Biochemist: The starting design is a 71-residue minibinder against a STAS domain-containing protein from Thiomicrorhabdus. How does it sit?

Target: MADIITLPETLTIHTIGQTFSELQERFESAGDAILIDGTSVETLDTSGLQALIVLINAAQENDKQVSWQQTNELIASSAKKLGLNDALLLA

Starting design: SNLSEEEERKLNRKVLIFKGTLEEIVRIAFKARGDLEGPIRLKEELKEIKNYKDIEKLIKVQREVDKIIKQ

Modelled complex:
């Protein structure tokens, strides 16, 4: 059974310090399968995308399977514009 | 502000991890756009990031990359 990790509404430089720490704890305490729920994300910048890449990479380094339960258009379009689909496990 | 030695080490580690991911994002984003030379200025600014005291430089590069997202 996978653990669902729901992303907060705001993933930007103004909140990323606390948000990254909270998400890091959730990724680390999750079991071997993680589903990321991105449906609530309303504000996203480069720092937020960086945080997600760091979290995904760390989970994969610990042999956890990571995938998206669901993204949204903001995440998908931002990743595509920067060429980050592979790093963010999209498409 | 005055940080403890432990707090300073933790902040330095986070800044360096974010520096490393930002270096890759800059490289990937400009390659995907057909610009293999990339913005020389952004790469030079990233090289100047040594520790948490350089966080303003990290944020400046993040803002430049944000312009691509907002297109």
């Amino acid at each position: 059974m996978a653990d669902i990790i729901t992303l907060p509404e705001t993933l930007t430089i103004h909140t990323i310090g606390q948000t990254f720490s909270e998400l890091q704890e959730r990724f680390e305490s999750a079991g071997d399968a993680i589903l990321i729920d991105g449906t609530s994300v309303e504000t996203l910048d480069t720092s937020g995308l960086q945080a997600l890449i760091v979290l995904i990479n760390a989970a994969q380094e610990n042999d956890k399977q990571v995938s998206w339960q669901q993204t949204n258009e903001l995440i998908a379009s931002s990743a595509k514009k920067l060429g980050l689909n592979d790093a963010l496990l999209l498409a | 502000s005055n940080l403890s030695e432990e707090e300073e080490r933790k902040l330095n580690r986070k800044v360096l991890i974010f520096k490393g991911t930002l270096e890759e994002i800059v490289r990937i984003a400009f390659k995907a756009r057909g610009d293999l030379e990339g913005p020389i200025r952004l790469k030079e600014e990233l090289k100047e990031i040594k520790n948490y005291k350089d966080i303003e430089k990290l944020i400046k590069v993040q803002r430049e990359v944000d312009k691509i997202i907002k297109q």

Structural biologist: Every structure and outcome here is computed from modelled complexes, not measured. The binder's first helix lays Phe18, Leu22 and Ile25 around target Gln50. Its third helix brings Gln62, Val65 and Asp66 to target Thr46, and Ile68 and Ile69 to target Lys81 and Leu82. Each variant is compared with the template, the best design so far.

Biochemist: Would I regret ordering Ala29Val/Gln62Ser/Ile69Asp?

Structural biologist: Probably; predicted binding gets far worse, with no reliable pose. Binder Ala29 and Ile69 both touch target Leu82 in the template, and Gln62 hydrogen-bonds to target Gln50. Added bulk and charge beside that leucine could hurt, as could serine's shorter reach.

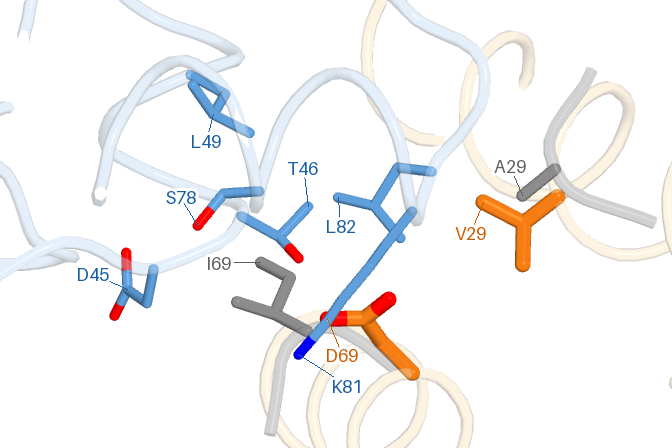
Ile69Asp and Ala29Val, with old side chains gray, new ones orange, and target residues including Asp45, Lys81 and Leu82 blue. In every panel, a dashed line is a polar contact in that particular model; some don't hold up in repeat predictions, and the text doesn't count them.

Biochemist: How does Ile17Leu/Ala32Gly/Ile68Ala alter the interaction?

Structural biologist: The modelled interaction is greatly diminished. Binder Leu17 still meets target Val54, and position 32 stays out of contact, but Ala68 loses isoleucine's hold on target Lys81 and Leu82. Binder Gln71 also loses its backbone hydrogen bond to that lysine. A loosened C-terminal end may outweigh new contacts at binder Phe18 and Thr21.

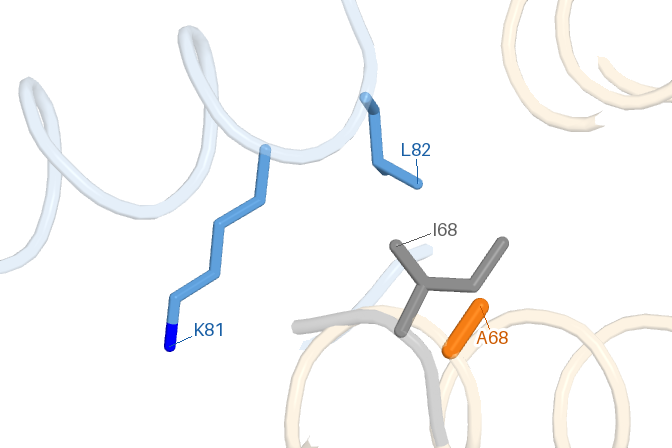
Ile68Ala beside target Lys81 and Leu82.

Biochemist: True or false: Ile25Val/Asp66Gly binds less well than the template.

Structural biologist: True, far less well by prediction, and its placement is uncertain. Valine shortens a side chain resting against target Gln50, Ile53 and Leu84. Glycine removes the carboxylate that bonds to target Thr46 and may weaken the helix.

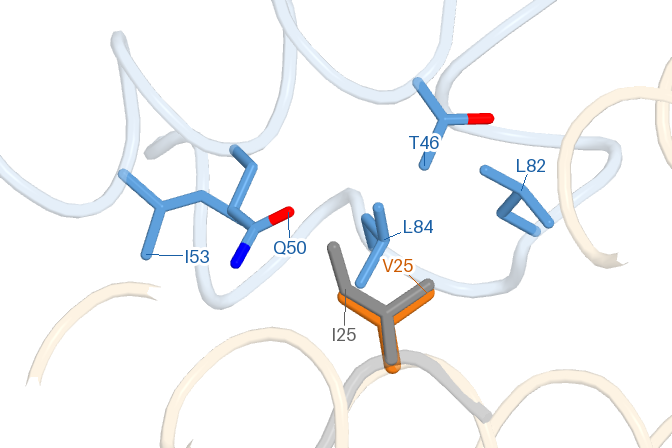
Ile25Val among target Gln50, Ile53 and Leu84.

Biochemist: How would Phe18Tyr/Ile28Ser/Ala29Pro change engagement?

Structural biologist: It sharply weakens computed engagement, leaving no convincing arrangement. Tyrosine adds a hydroxyl where binder Phe18 meets target Phe20 and Ala51, and serine gives up nonpolar bulk against target Gly83. Proline may distort the first helix beside target Leu82.

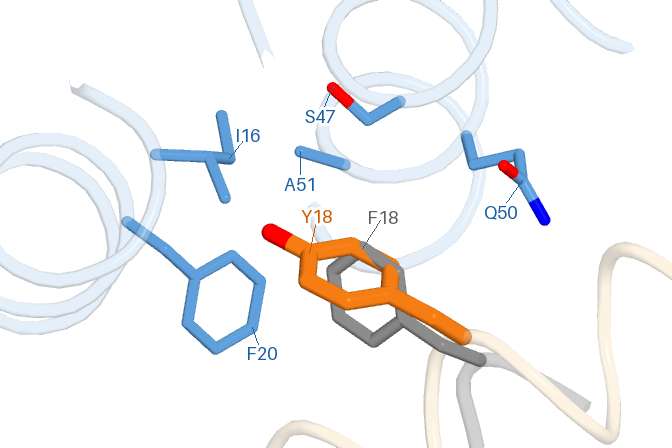
Phe18Tyr near target Phe20, Gln50 and Ala51.

Biochemist: Is complex formation favoured or disfavoured by Ala29Val/Gln62Tyr?

Structural biologist: Strongly disfavoured in the prediction, which gives no dependable new contacts. Both side chains grow, so crowding is plausible: valine against target Leu82, and tyrosine where glutamine fits among target Thr46, Ser47 and Gln50.

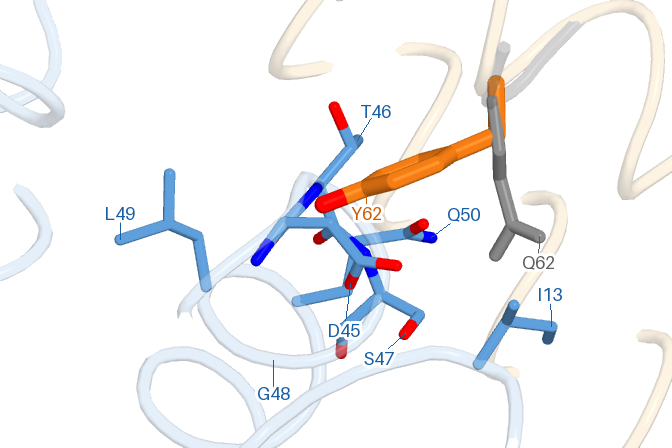
Gln62Tyr laid onto the template's pose, with target Thr46, Ser47 and Gln50.

Biochemist: Is Leu22Ile/Ile25Ser an order I'd regret?

Structural biologist: Probably; expected binding falls steeply, and no clear pose emerges. Both original residues lie against target Gln50. Serine would withdraw hydrophobic cover from target Ile53 and Leu84, while isoleucine branches nearer the backbone than leucine and may fit differently.

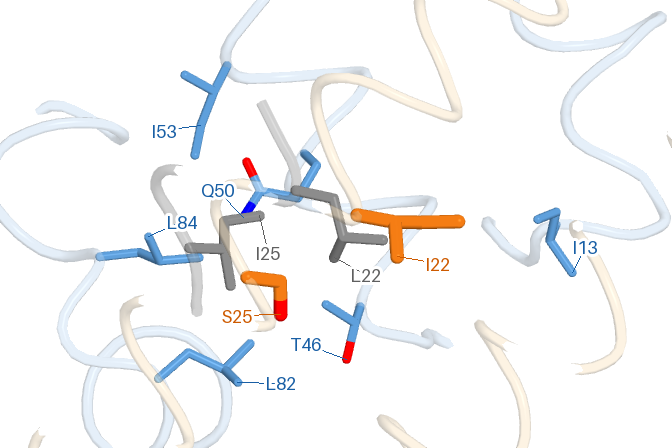
Ile25Ser and Leu22Ile with target Gln50, Ile53 and Leu84.

Biochemist: Tell me what Glu5Lys/Lys70Ala does to the interaction.

Structural biologist: It leaves the predicted interaction about the same. Neither binder position contacts the target steadily, before or after, which may explain why their charges matter little. The template stays.

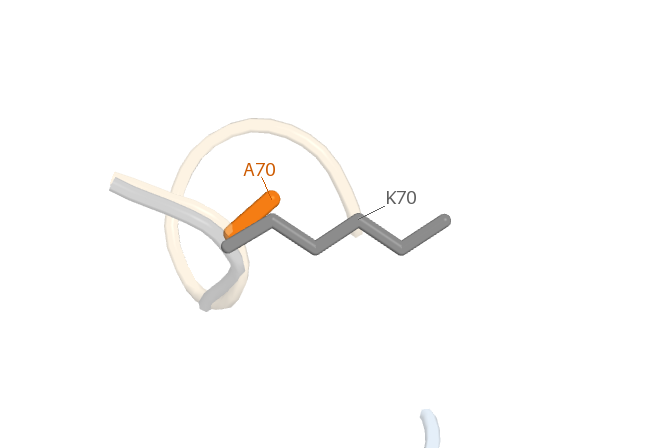
Lys70Ala, with no target residue close enough to draw.

Biochemist: True or false: Leu22Ile/Ile28Val/Ile69Val binds less well than the template.

Structural biologist: True; modelled binding is much poorer, with no trustworthy placement. The originals touch target Gln50, Gly83 and Leu82, respectively. All the replacements remain hydrophobic, suggesting that shape and reach matter too.

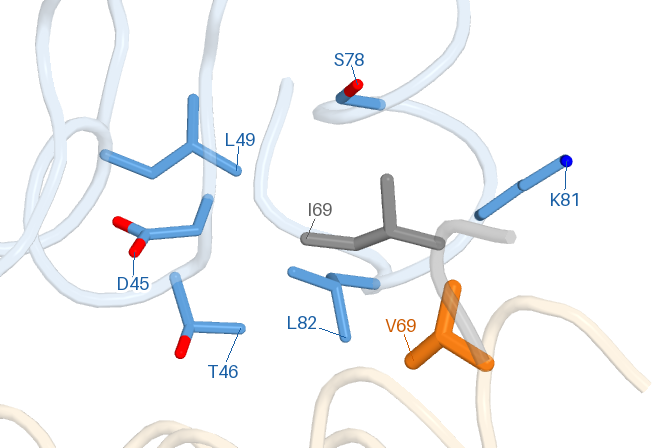
Ile69Val near target Asp45, Ser78, Lys81 and Leu82.

Biochemist: What would Phe18Ala/Val65Glu do to engagement?

Structural biologist: It greatly weakens predicted engagement, and the pose is unresolved. Alanine removes the ring lying against target Phe20, Gln50 and Ala51. Glutamate puts charge where valine meets target Thr46 and Leu82, and burying it there would probably be costly.

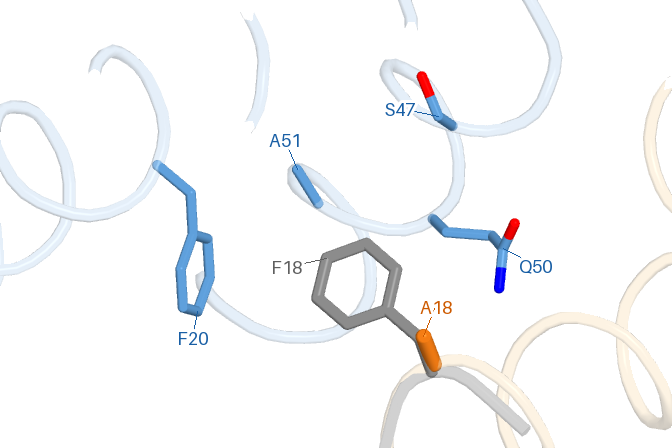
Phe18Ala laid onto the template's pose, with target Phe20, Gln50 and Ala51.

Biochemist: Does Ile17Val/Ile59Glu/Asp66Lys favour or disfavour the complex?

Structural biologist: It heavily disfavours the computed complex, whose geometry becomes uncertain. Lysine might relieve repulsion between binder Asp66 and target Asp45, but cannot accept hydrogen bonds from target Thr46 as aspartate can. The other changes may erode hydrophobic contacts with target Val54 and Ile13.

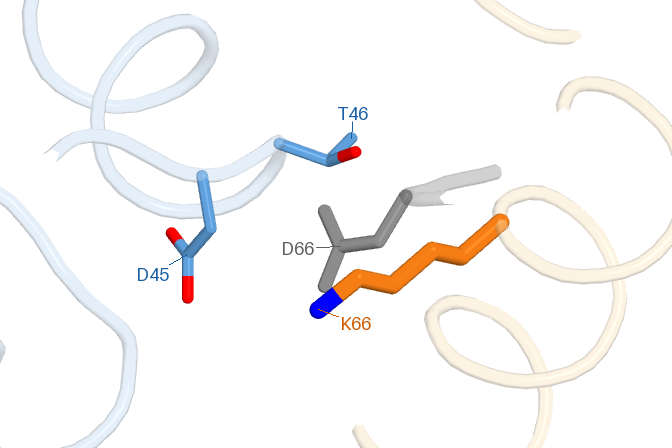
Asp66Lys beside target Asp45 and Thr46.

Biochemist: Would I regret ordering Ala32Lys/Ile49Val/Lys70Ala?

Structural biologist: No, it improves predicted binding and becomes the template. Binder Lys32 hydrogen-bonds to the backbone of target Lys80, whereas alanine has no steady partner. Binder positions 49 and 70 remain off the interface. The longer reach is a plausible explanation, though no variant isolates it.

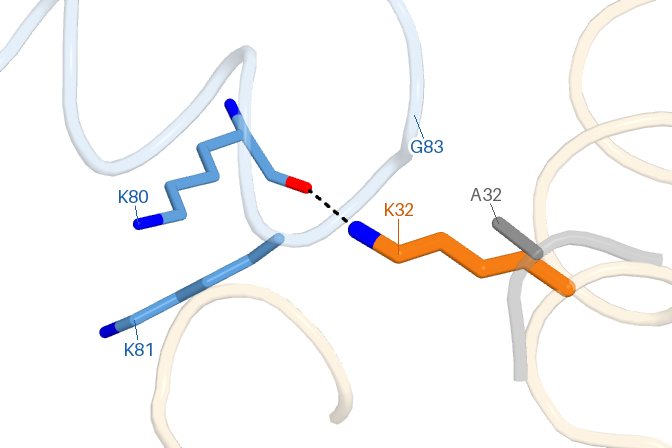
Ala32Lys with target Lys80, Lys81 and Gly83.

Biochemist: How does Lys14Tyr/Leu22Ser/Ile68Glu alter the interaction?

Structural biologist: The predicted interaction is much diminished, without a credible pose. In the template, binder Lys14 touches target Phe20 and hydrogen-bonds to target Ser21, and a rigid ring may fit poorly there. The other changes put polar groups in place of hydrocarbon against target Gln50, Lys81 and Leu82.

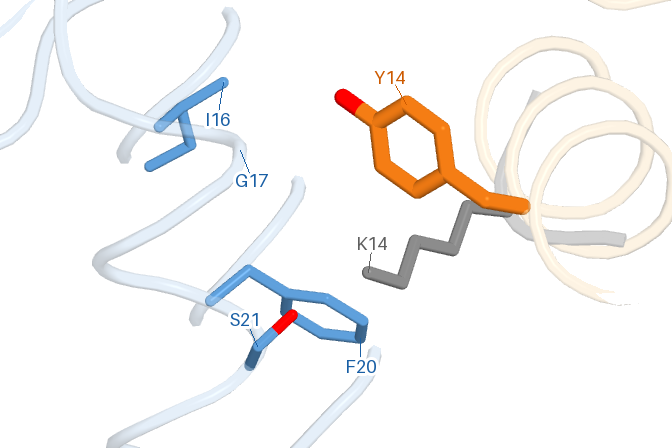
Lys14Tyr laid onto the template's pose, with target Gly17, Phe20 and Ser21.

Biochemist: True or false: Lys14Met/Thr21Ala binds less well than the template.

Structural biologist: False; it is predicted to bind better, and both changes carry forward. Binder Met14 gives up the hydrogen bond to target Ser21 and settles against Gly17 and Phe20. Binder Ala21 trades threonine's hydrogen bond to target Gln50 for simple packing. Binder Phe18 and Ile25 also gain contact with target Ile16 and Leu49, respectively, so a closer nonpolar fit may repay the lost bonds.

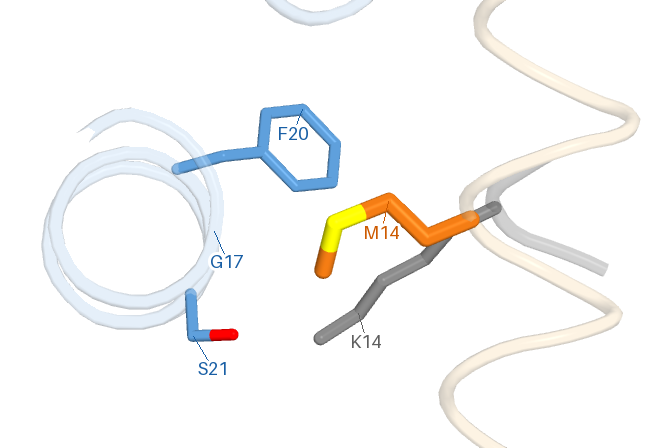
Lys14Met beside target Gly17, Phe20 and Ser21.

Biochemist: How would Gly38Met/Lys60Ala/Gln71Glu change engagement?

Structural biologist: It strengthens modelled engagement and becomes the template. The contacts don't explain why: binder positions 38 and 60 have no steady target partner, and 71 only grazes target Lys81 either way. Replacing glycine might stabilize the binder's second helix.

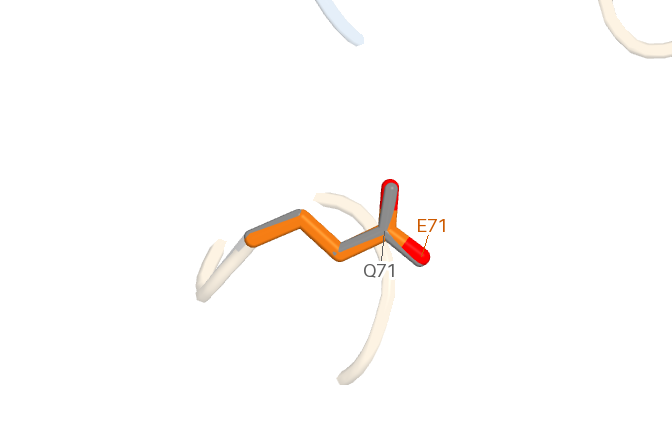
Gln71Glu, with no target residue close enough to draw.

Biochemist: Is complex formation favoured or disfavoured by Met14Tyr/Phe18Ala/Lys32Tyr?

Structural biologist: Strongly disfavoured, according to a prediction that cannot place the binder reliably. Binder Met14 and Phe18 both cover target Phe20, so changing them together probably disrupts that patch. Tyrosine also replaces the flexible Lys32, which in this template rests against target Gly83.

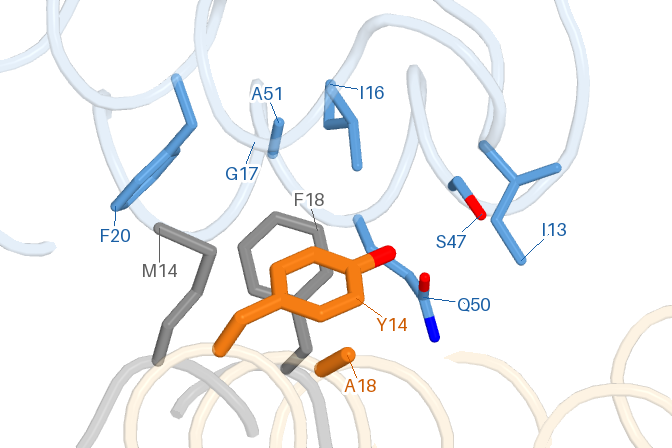
Phe18Ala and Met14Tyr with target Ile16, Gly17, Phe20 and Gln50.

Biochemist: Is Ile25Val/Gln62Glu something I'd regret ordering?

Structural biologist: Probably; predicted binding gets worse. Binder Val25 keeps target Leu84 but loses Leu49, Gln50 and Ile53. Binder Glu62 retains glutamine's contacts, including the hydrogen bond to target Gln50, and adds target Ser47. Lost packing seems the likelier cause, although the new charge may contribute.

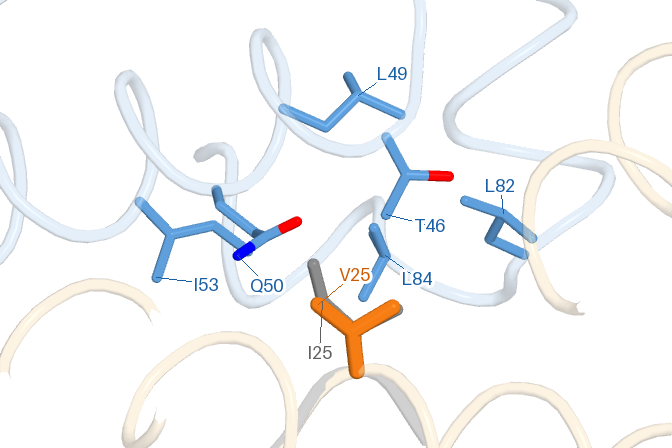
Ile25Val among target Leu49, Gln50, Ile53 and Leu84.

Biochemist: Tell me how Lys10Met/Ala29Leu/Ile68Pro alters the interaction.

Structural biologist: The computed interaction is greatly diminished, with no settled pose. Binder Lys10 only brushes target Ser21, so the other changes look more consequential. Leucine may crowd target Leu82, while proline could disturb the third helix where isoleucine meets target Lys81 and Leu82.

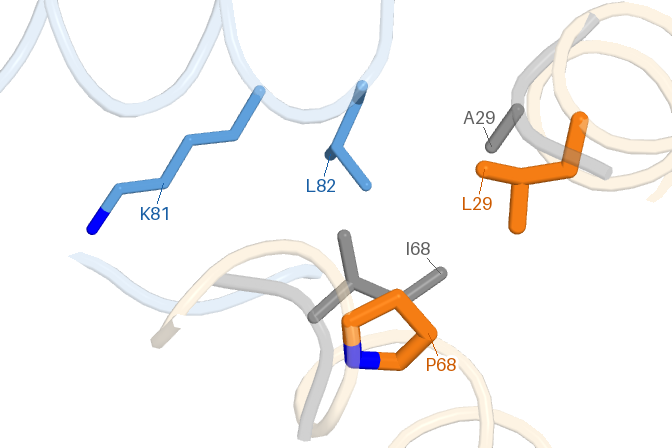
Ile68Pro and Ala29Leu laid onto the template's pose, with target Lys81 and Leu82.

Biochemist: Which design comes out best overall?

Structural biologist: The one carrying Lys14Met/Thr21Ala/Ala32Lys/Gly38Met/Ile49Val/Lys60Ala/Lys70Ala/Gln71Glu. It is predicted to bind far better than the start, with a confidently modelled interface.

Final design: SNLSEEEERKLNRMVLIFKGALEEIVRIAFKKRGDLEMPIRLKEELKEVKNYKDIEKLIAVQREVDKIIAE

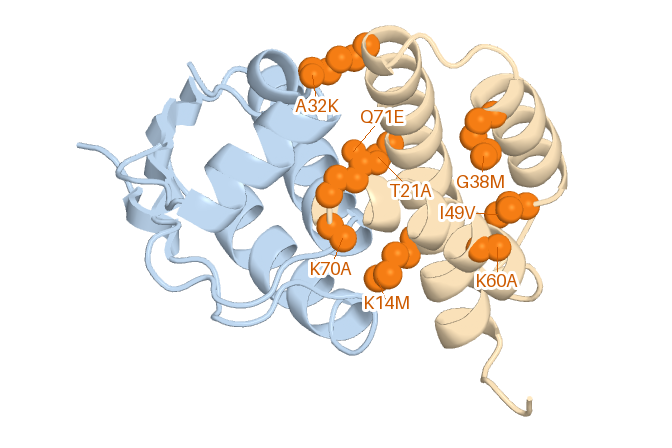
The whole final complex, with the target pale blue, the binder pale orange and side chains that differ from the start as orange spheres.

Biochemist: So what does this target want from a binder?

Structural biologist: The predictions favour closely fitted nonpolar side chains around a polar centre, though the changes come in groups, so individual roles are inferred. On the binder's first helix, that means flexible Met14 and aromatic Phe18 against target Phe20, small Ala21 and hydrophobic Leu22 against target Gln50, and the full length of Ile25 reaching target Leu49, Ile53 and Leu84. Position 29 stays small beside target Leu82, while Ile28 and the long Lys32 reach target Gly83.

On the third helix, they favour Gln62 and Asp66 hydrogen-bonding to target Gln50 and Thr46, with hydrophobic binder Val65, Ile68 and Ile69 around target Leu82. They disfavour variants that shorten or charge the hydrophobic contacts, enlarge binder positions 29 or 62, put tyrosine at 14, or introduce proline into either contacting helix.